Scientist: The site on this HIT family protein from Aurantimonadaceae mixes greasy side chains with charges and exposed backbone, much of it in loops. How does a helical minibinder cover the greasy parts without stranding the polar ones?

Target: MAAYQDDNIFARILRGEIPSIKLFDLPEAIAIMDVMPQSPGHCLVIPKAASRNLLDADGETLATLLPLTSRLARAVKQAMHADGIVVKQYNEEPAGQTVFHLHIHIVPIYAGKDLTSHAGKMADFGELSAQADLIRTAFEAPS

Starting binder: SIYKPQIFIYINLLPFLKQMYEYLEENPEKASEDISPDKVKKAAKILTKDLKKIIKAYEEELRRENQ

Colleague: We can compare edited designs with the parent sequence, meaning the best one so far. Every structure and binding effect here is computed, and none is measured.

Scientist: What does Q6M do in the binder's first helix?

Colleague: Gln6 only grazes the target's Thr98 and Phe100. Predicted affinity is essentially unchanged, so the parent stays. Met6 just brushes the target's Asp7, apparently trading one marginal contact for another.

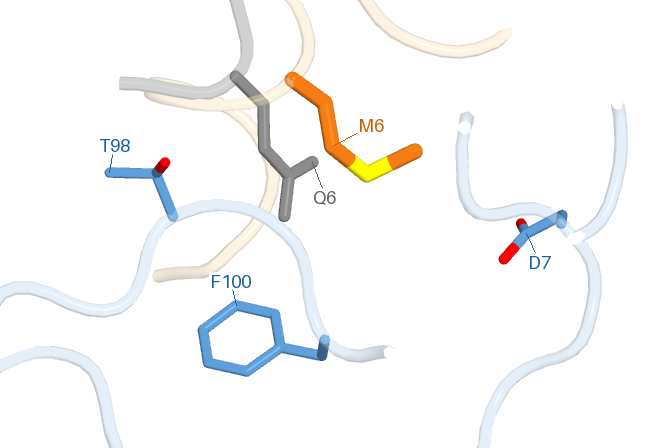
Q6M near the target's Asp7, Thr98 and Phe100, with the old side chain gray, the new one orange and target residues blue. In every panel, a dashed line is a polar contact in that particular model; the text counts only contacts that most of the models share.

Scientist: And A43Y, in the second helix?

Colleague: Ala43 rests against the target's Ile18 and Pro19. This design ranks far worse. Tyr43 reaches Glu17 as well, but its ring is probably too bulky for a spot so near the target loop.

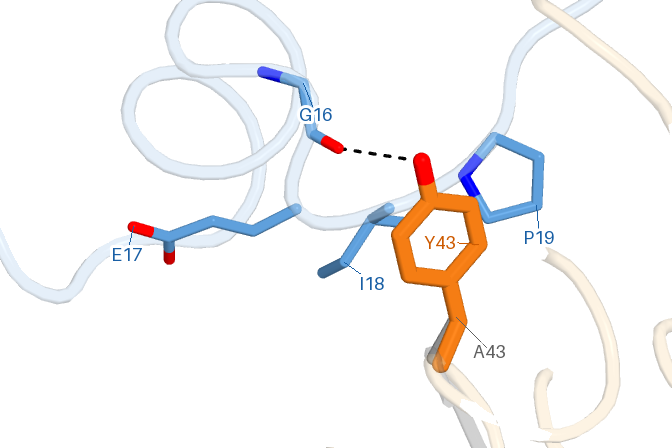
A43Y beside the target's Glu17, Ile18 and Pro19.

Scientist: What about A43I, replacing the same alanine?

Colleague: Computed binding goes down sharply. Ile43 meets the same target residues as tyrosine, and the binder's Asn12 picks up the target's Met122. Even a branched aliphatic group seems to crowd the loop.

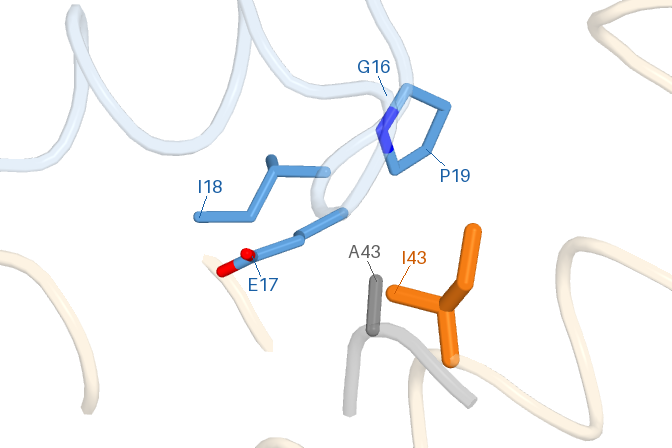
A43I with target residues Glu17, Ile18 and Pro19.

Scientist: How does F16I fare?

Colleague: Phe16, in the first helix, nestles among the target's Val35, Met122, Phe125 and Leu128. The edit gives a poorer predicted binder. Ile16 keeps Val35 and Met122 but loses Phe125 and Leu128, suggesting that the ring's reach matters. A new hydrogen bond from the binder's Tyr10 to the target's Asp7 backbone does not compensate.

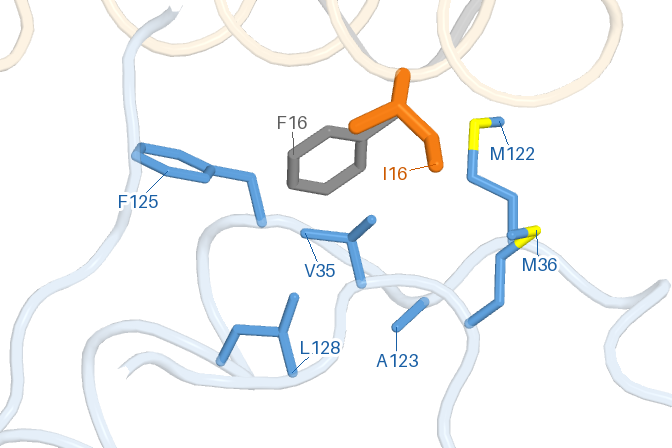
F16I among the target's Val35, Met122, Phe125 and Leu128.

Scientist: What happens with I46S?

Colleague: Ile46, on the second helix, lies against the target's Arg12 and Glu17. The design ranks about level with the parent and is not adopted. Ser46 hydrogen-bonds to Arg12, which may offset the lost packing.

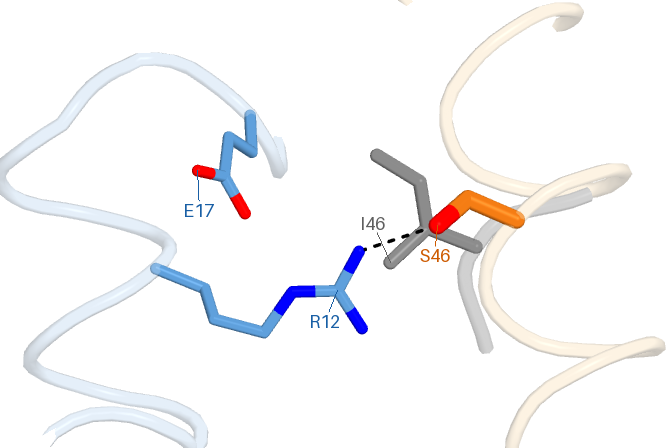
I46S next to the target's Arg12 and Glu17.

Scientist: And A43E, putting a charge where alanine meets the target's Ile18 and Pro19?

Colleague: It is computed to be strongly unfavorable. Glu43 touches both, plus the target's Glu17. A neighboring acid may hurt, but aromatic, aliphatic and charged replacements all lose heavily, so size is the likelier common cause.

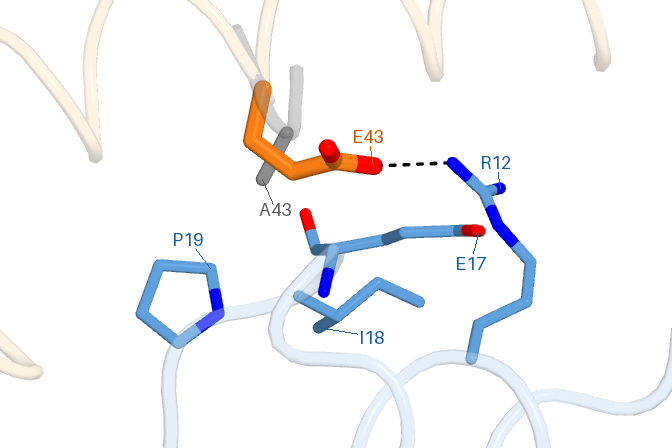
A43E near the target's Arg12, Glu17, Ile18 and Pro19.

Scientist: What does I2L change?

Colleague: Ile2, at the start of the first helix, leans on the target's Glu93. Computed binding holds about steady, and the parent stands. Leu2 adds contact with the target's Phe100, but either isomer seems adequate here.

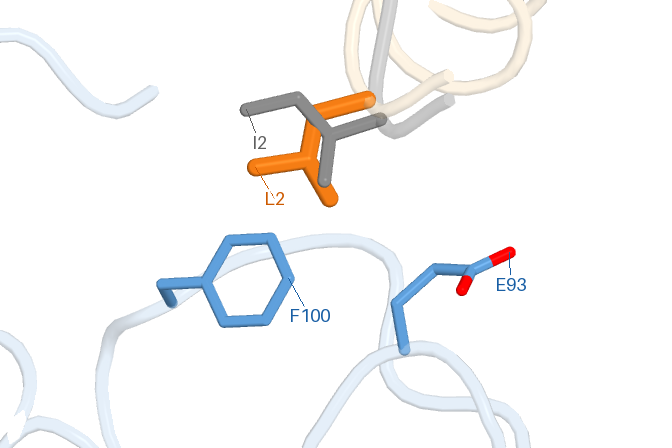
I2L with the target's Glu93 and Phe100.

Scientist: How about N12Q?

Colleague: The binder's Asn12 sits against the target's Met36, midway along the first helix. Predicted affinity increases, and this design becomes the parent sequence. Gln12 still touches Met36, while the binder's Leu24 loses the target's Phe125, so the contacts don't explain the gain. Glutamine's greater preference for helices may contribute.

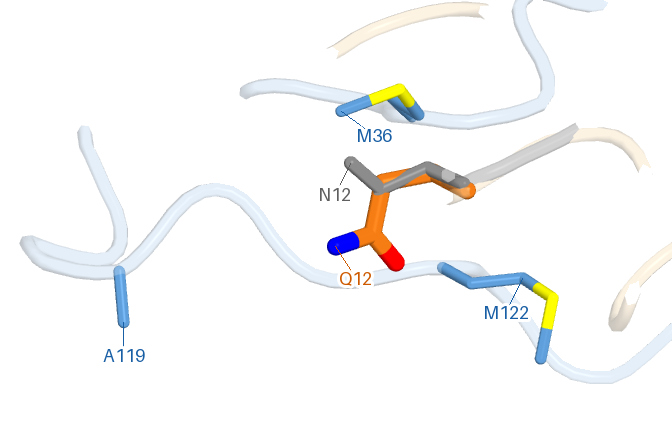
N12Q near the target's Met36, Ala119 and Met122.

Scientist: What about S1R, L13I and L47I together?

Colleague: Ser1 skims the target's Glu93, Leu13 touches its Ile9, and Leu47 its Ile18. The combination ranks worse. Arg1 finds no lasting partner, while both isoleucines keep the leucines' contacts. Branching near the backbone may suit these helices less, but no edit is isolated.

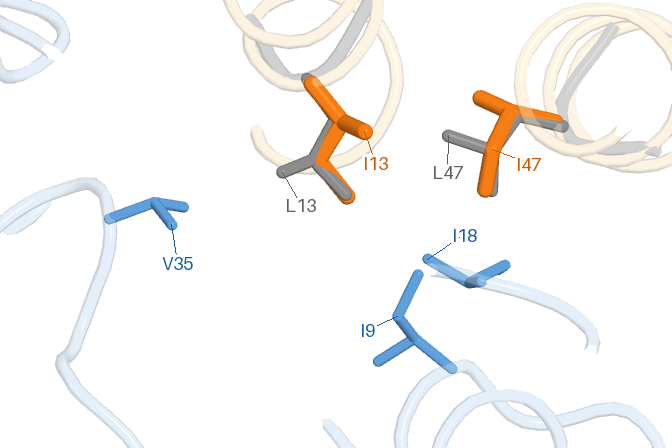
L13I and L47I with the target's Ile9, Ile18 and Val35.

Scientist: And Y23F with I46Q and D50N?

Colleague: Tyr23 covers the target's Phe125 and Gly126, Ile46 meets its Arg12 and Glu17, and Asp50 forms a salt bridge with that arginine. Predicted affinity decreases steeply. Phe23 keeps tyrosine's contacts, but Gln46 has no stable partner and neutral Asn50 hardly reaches Arg12. Other contacts shift too, though the lost charge pair is a plausible contributor.

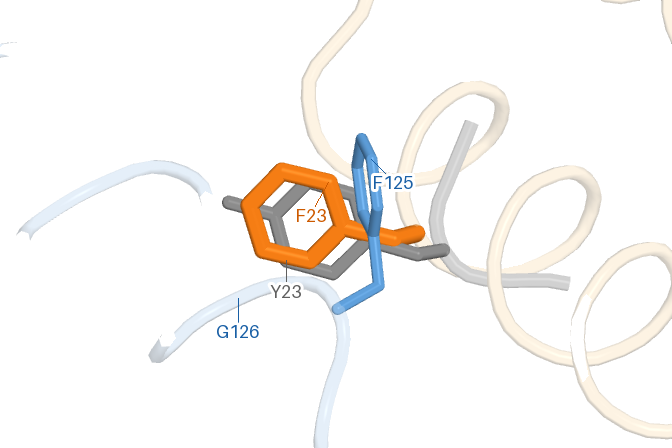
Y23F against the target's Phe125 and Gly126.

Scientist: What does D50M do alone, replacing that partner of the target's Arg12?

Colleague: Computed binding goes down. Met50 lies along the arginine but cannot pair with its charge, so nonpolar contact appears an inadequate substitute.

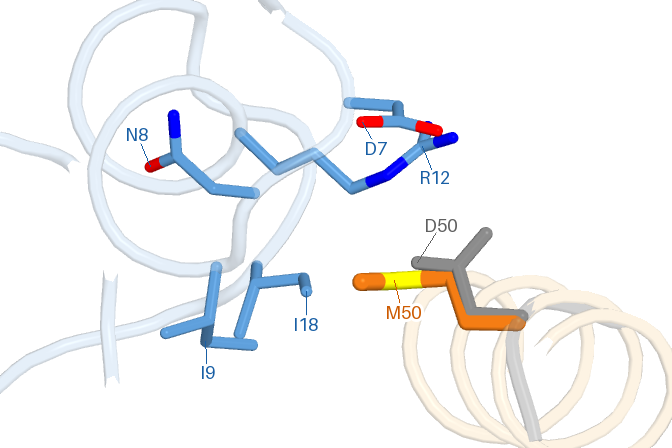
D50M near the target's Asp7, Ile9, Arg12 and Ile18.

Scientist: How do Q19Y, M20I and D50E fare?

Colleague: The binder's Gln19 hydrogen-bonds to the target backbone at Ala123 and Phe125, Met20 touches the target's Pro19 and Phe125, and Asp50 pairs with Arg12. The result is a much poorer predicted binder. Tyr19 bonds to the target's Asp124 instead, Ile20 loses Pro19, and Glu50 keeps the bridge but nears the target's Asp7. The binder's Phe16 also loses Phe125 and Leu128, so the damage may be shared.

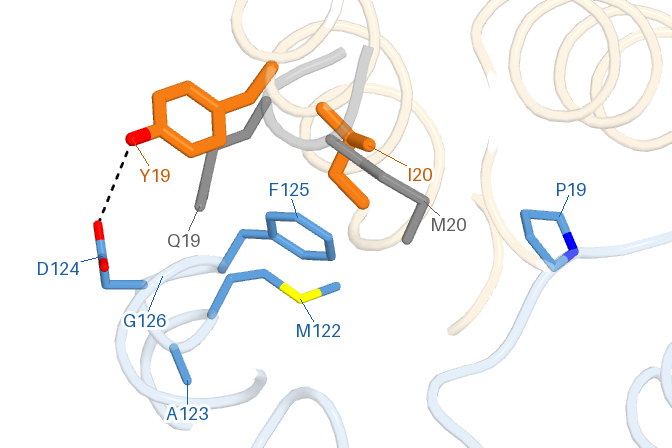
Q19Y and M20I with the target's Pro19, Ala123, Asp124 and Phe125.

Scientist: And D50E by itself, lengthening the acid that faces the target's Arg12?

Colleague: That ranks worse. The salt bridge survives, but Glu50 approaches the like charge of the target's Asp7, and the binder's Ile2 loses Glu93. Aspartate's shorter reach seems to fit better. This loss is smaller than the previous one, implicating Q19Y, M20I or both in that design.

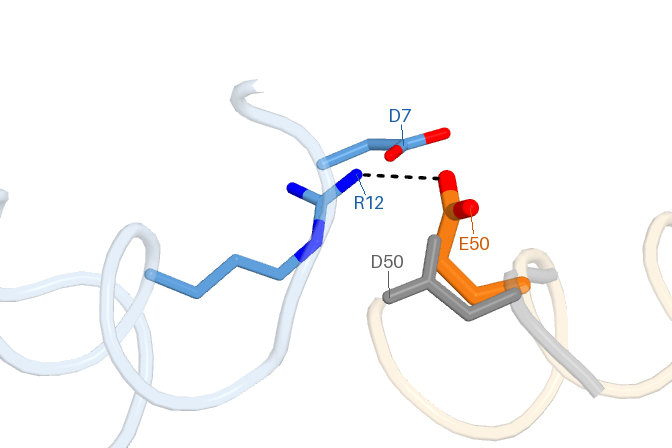
D50E with the target's Asp7 and Arg12.

Scientist: What about Q19I, D34W and D50N?

Colleague: Gln19 bonds to the target backbone, Asp34 in the binder's loop pairs with the target's Lys22, and Asp50 pairs with its Arg12. The set is computed to be highly unfavorable. No reliable bound arrangement emerges, so the new contacts are unknown. Removing several polar anchors at once could account for that.

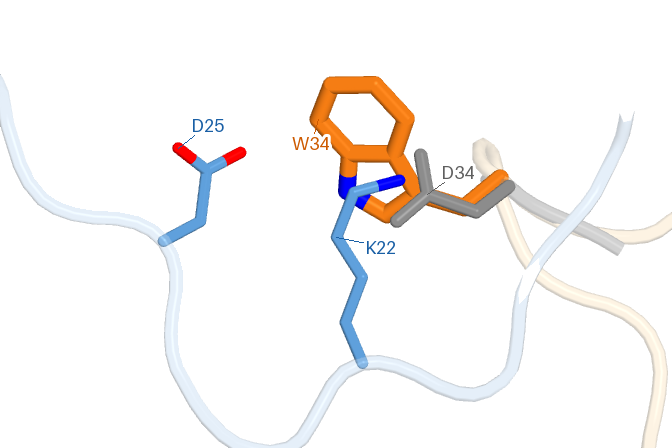
D34W near the target's Lys22 and Asp25.

Scientist: And M20F, I46L and D50E?

Colleague: Met20 rests on the target's Pro19 and Phe125, while Ile46 and Asp50 both meet its Arg12. Predicted affinity decreases greatly. The replacements keep those partners, but the binder's Phe16 loses Leu128 and its Gln19 loses the Ala123 backbone bond. D50E alone costs less, so perhaps the Phe20 ring displaces its neighbors, though Leu46 cannot be excluded.

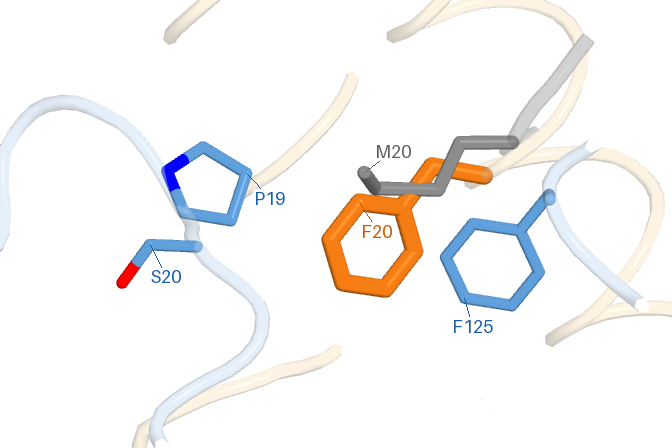
M20F beside the target's Pro19, Ser20 and Phe125.

Scientist: What comes of P15G, S32D and A43G?

Colleague: Pro15, inside the first helix, touches the target's Met122. Ser32, in the loop, has no regular partner, and Ala43 meets the target's Ile18 and Pro19. Computed binding goes up, and all three edits enter the parent sequence. Both glycines make only faint contact, Asp32 makes no steady one, and the binder's Ile2 gains the target's Thr98. Extra room at 43 would fit the earlier results, and removing proline may relax the helix, but the credit cannot be divided.

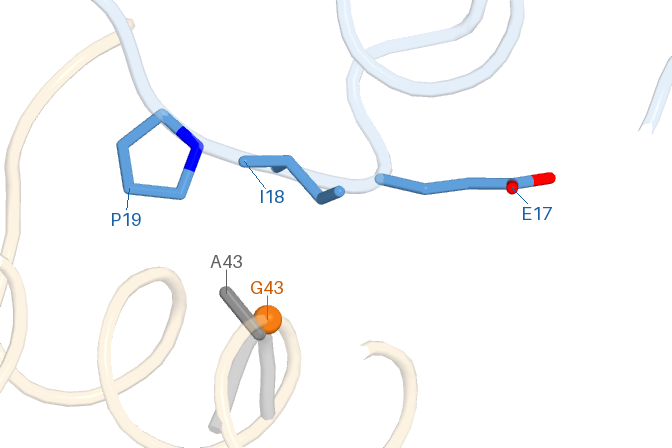
A43G facing the target's Glu17, Ile18 and Pro19.

Scientist: How about S1G, F16A and Y23L?

Colleague: Ser1 grazes the target's Glu93, Phe16 fills the patch from Val35 to Leu128, and Tyr23 covers Phe125 and Gly126. This is a poorer predicted binder. Gly1 still grazes Glu93, Ala16 loses Phe125 and Leu128, and Leu23 loses Gly126. The resemblance to F16I suggests that the missing ring contributes.

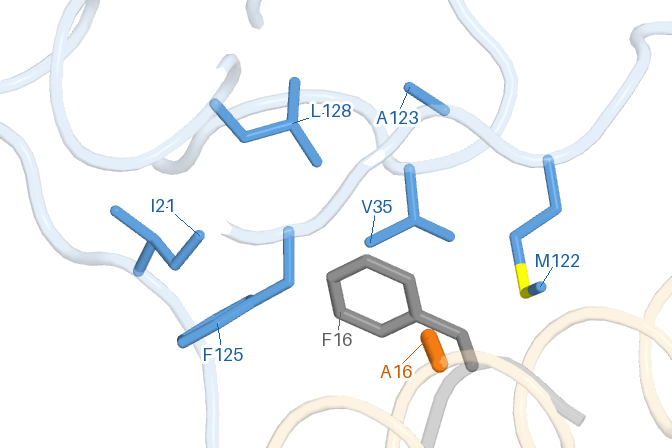
F16A among the target's Val35, Met122, Phe125 and Leu128.

Scientist: And I46P, where isoleucine lies against the target's Arg12 and Glu17?

Colleague: It ranks far worse, and the model cannot place the binder with confidence. Since serine is tolerated here, the likely problem is the backbone: proline lacks the amide hydrogen that a helix uses for bonding.

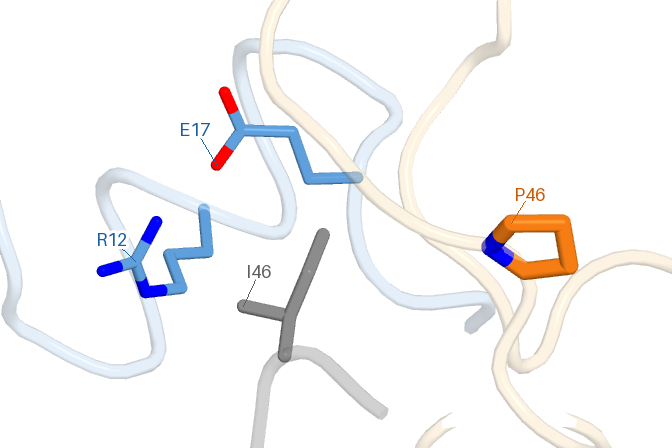
I46P laid onto the earlier design's pose, beside the target's Arg12 and Glu17.

Scientist: What do F8Y, F16G and D50E do?

Colleague: Phe8, in the first helix, touches the target's Ala119, Phe16 occupies its hydrophobic patch, and Asp50 pairs with Arg12. Computed binding goes down a long way. Tyr8 and Gln12 gain hydrogen bonds to the target backbone at Gly120 and Met122, respectively. However, Gly16 merely brushes Met122, and Glu50 again nears Asp7. The emptied patch and misplaced charge probably outweigh the new bonds.

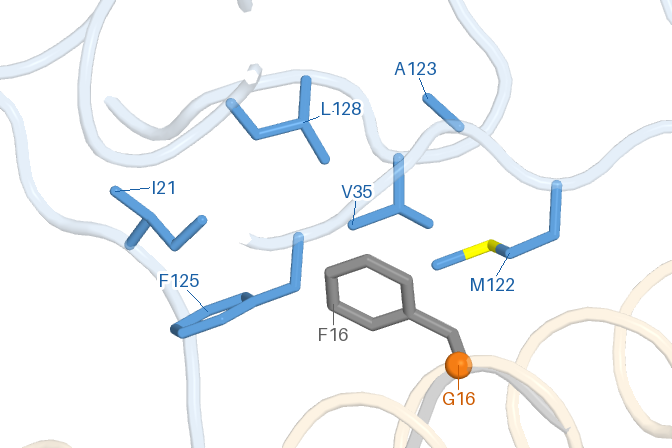
F16G with the target's Val35, Met122, Phe125 and Leu128.

Scientist: Which design comes out best overall?

Colleague: The one carrying N12Q, P15G, S32D and A43G. It ranks far better than the start, and its interface is predicted with confidence.

Final binder: SIYKPQIFIYIQLLGFLKQMYEYLEENPEKADEDISPDKVKKGAKILTKDLKKIIKAYEEELRRENQ

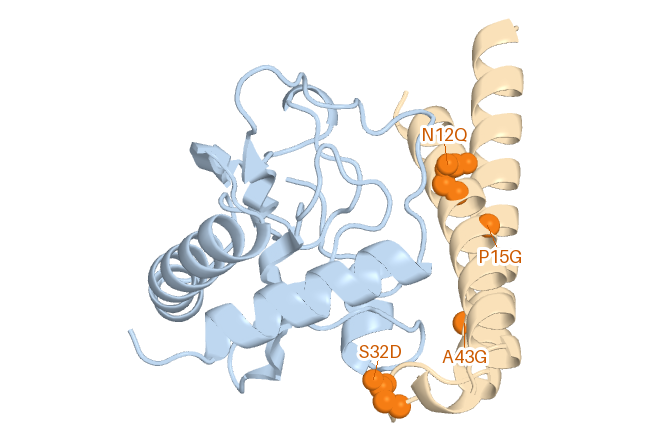
The final complex, with the target pale blue, the binder pale orange and side chains that differ from the start as orange spheres.

Scientist: So what does this target want from a binder?

Colleague: The predictions favor a large aromatic side chain at binder position 16, spanning the target's Val35, Met122, Phe125 and Leu128. They favor a short acid at 50, pairing with the target's Arg12 while staying clear of its Asp7. Position 43 should be tiny, alanine or glycine, and glutamine is preferred over asparagine at 12.

The binder's Gln19 bonds to the target backbone, Met20 and Tyr23 cover the target's Phe125, and Asp34 pairs with its Lys22. These look worth keeping, although they change only in combined edits. Binder positions 2, 6 and 46 allow some variation. The changes to avoid are bulk at 43, a smaller side chain at 16, a neutral or longer one at 50, and proline at 46.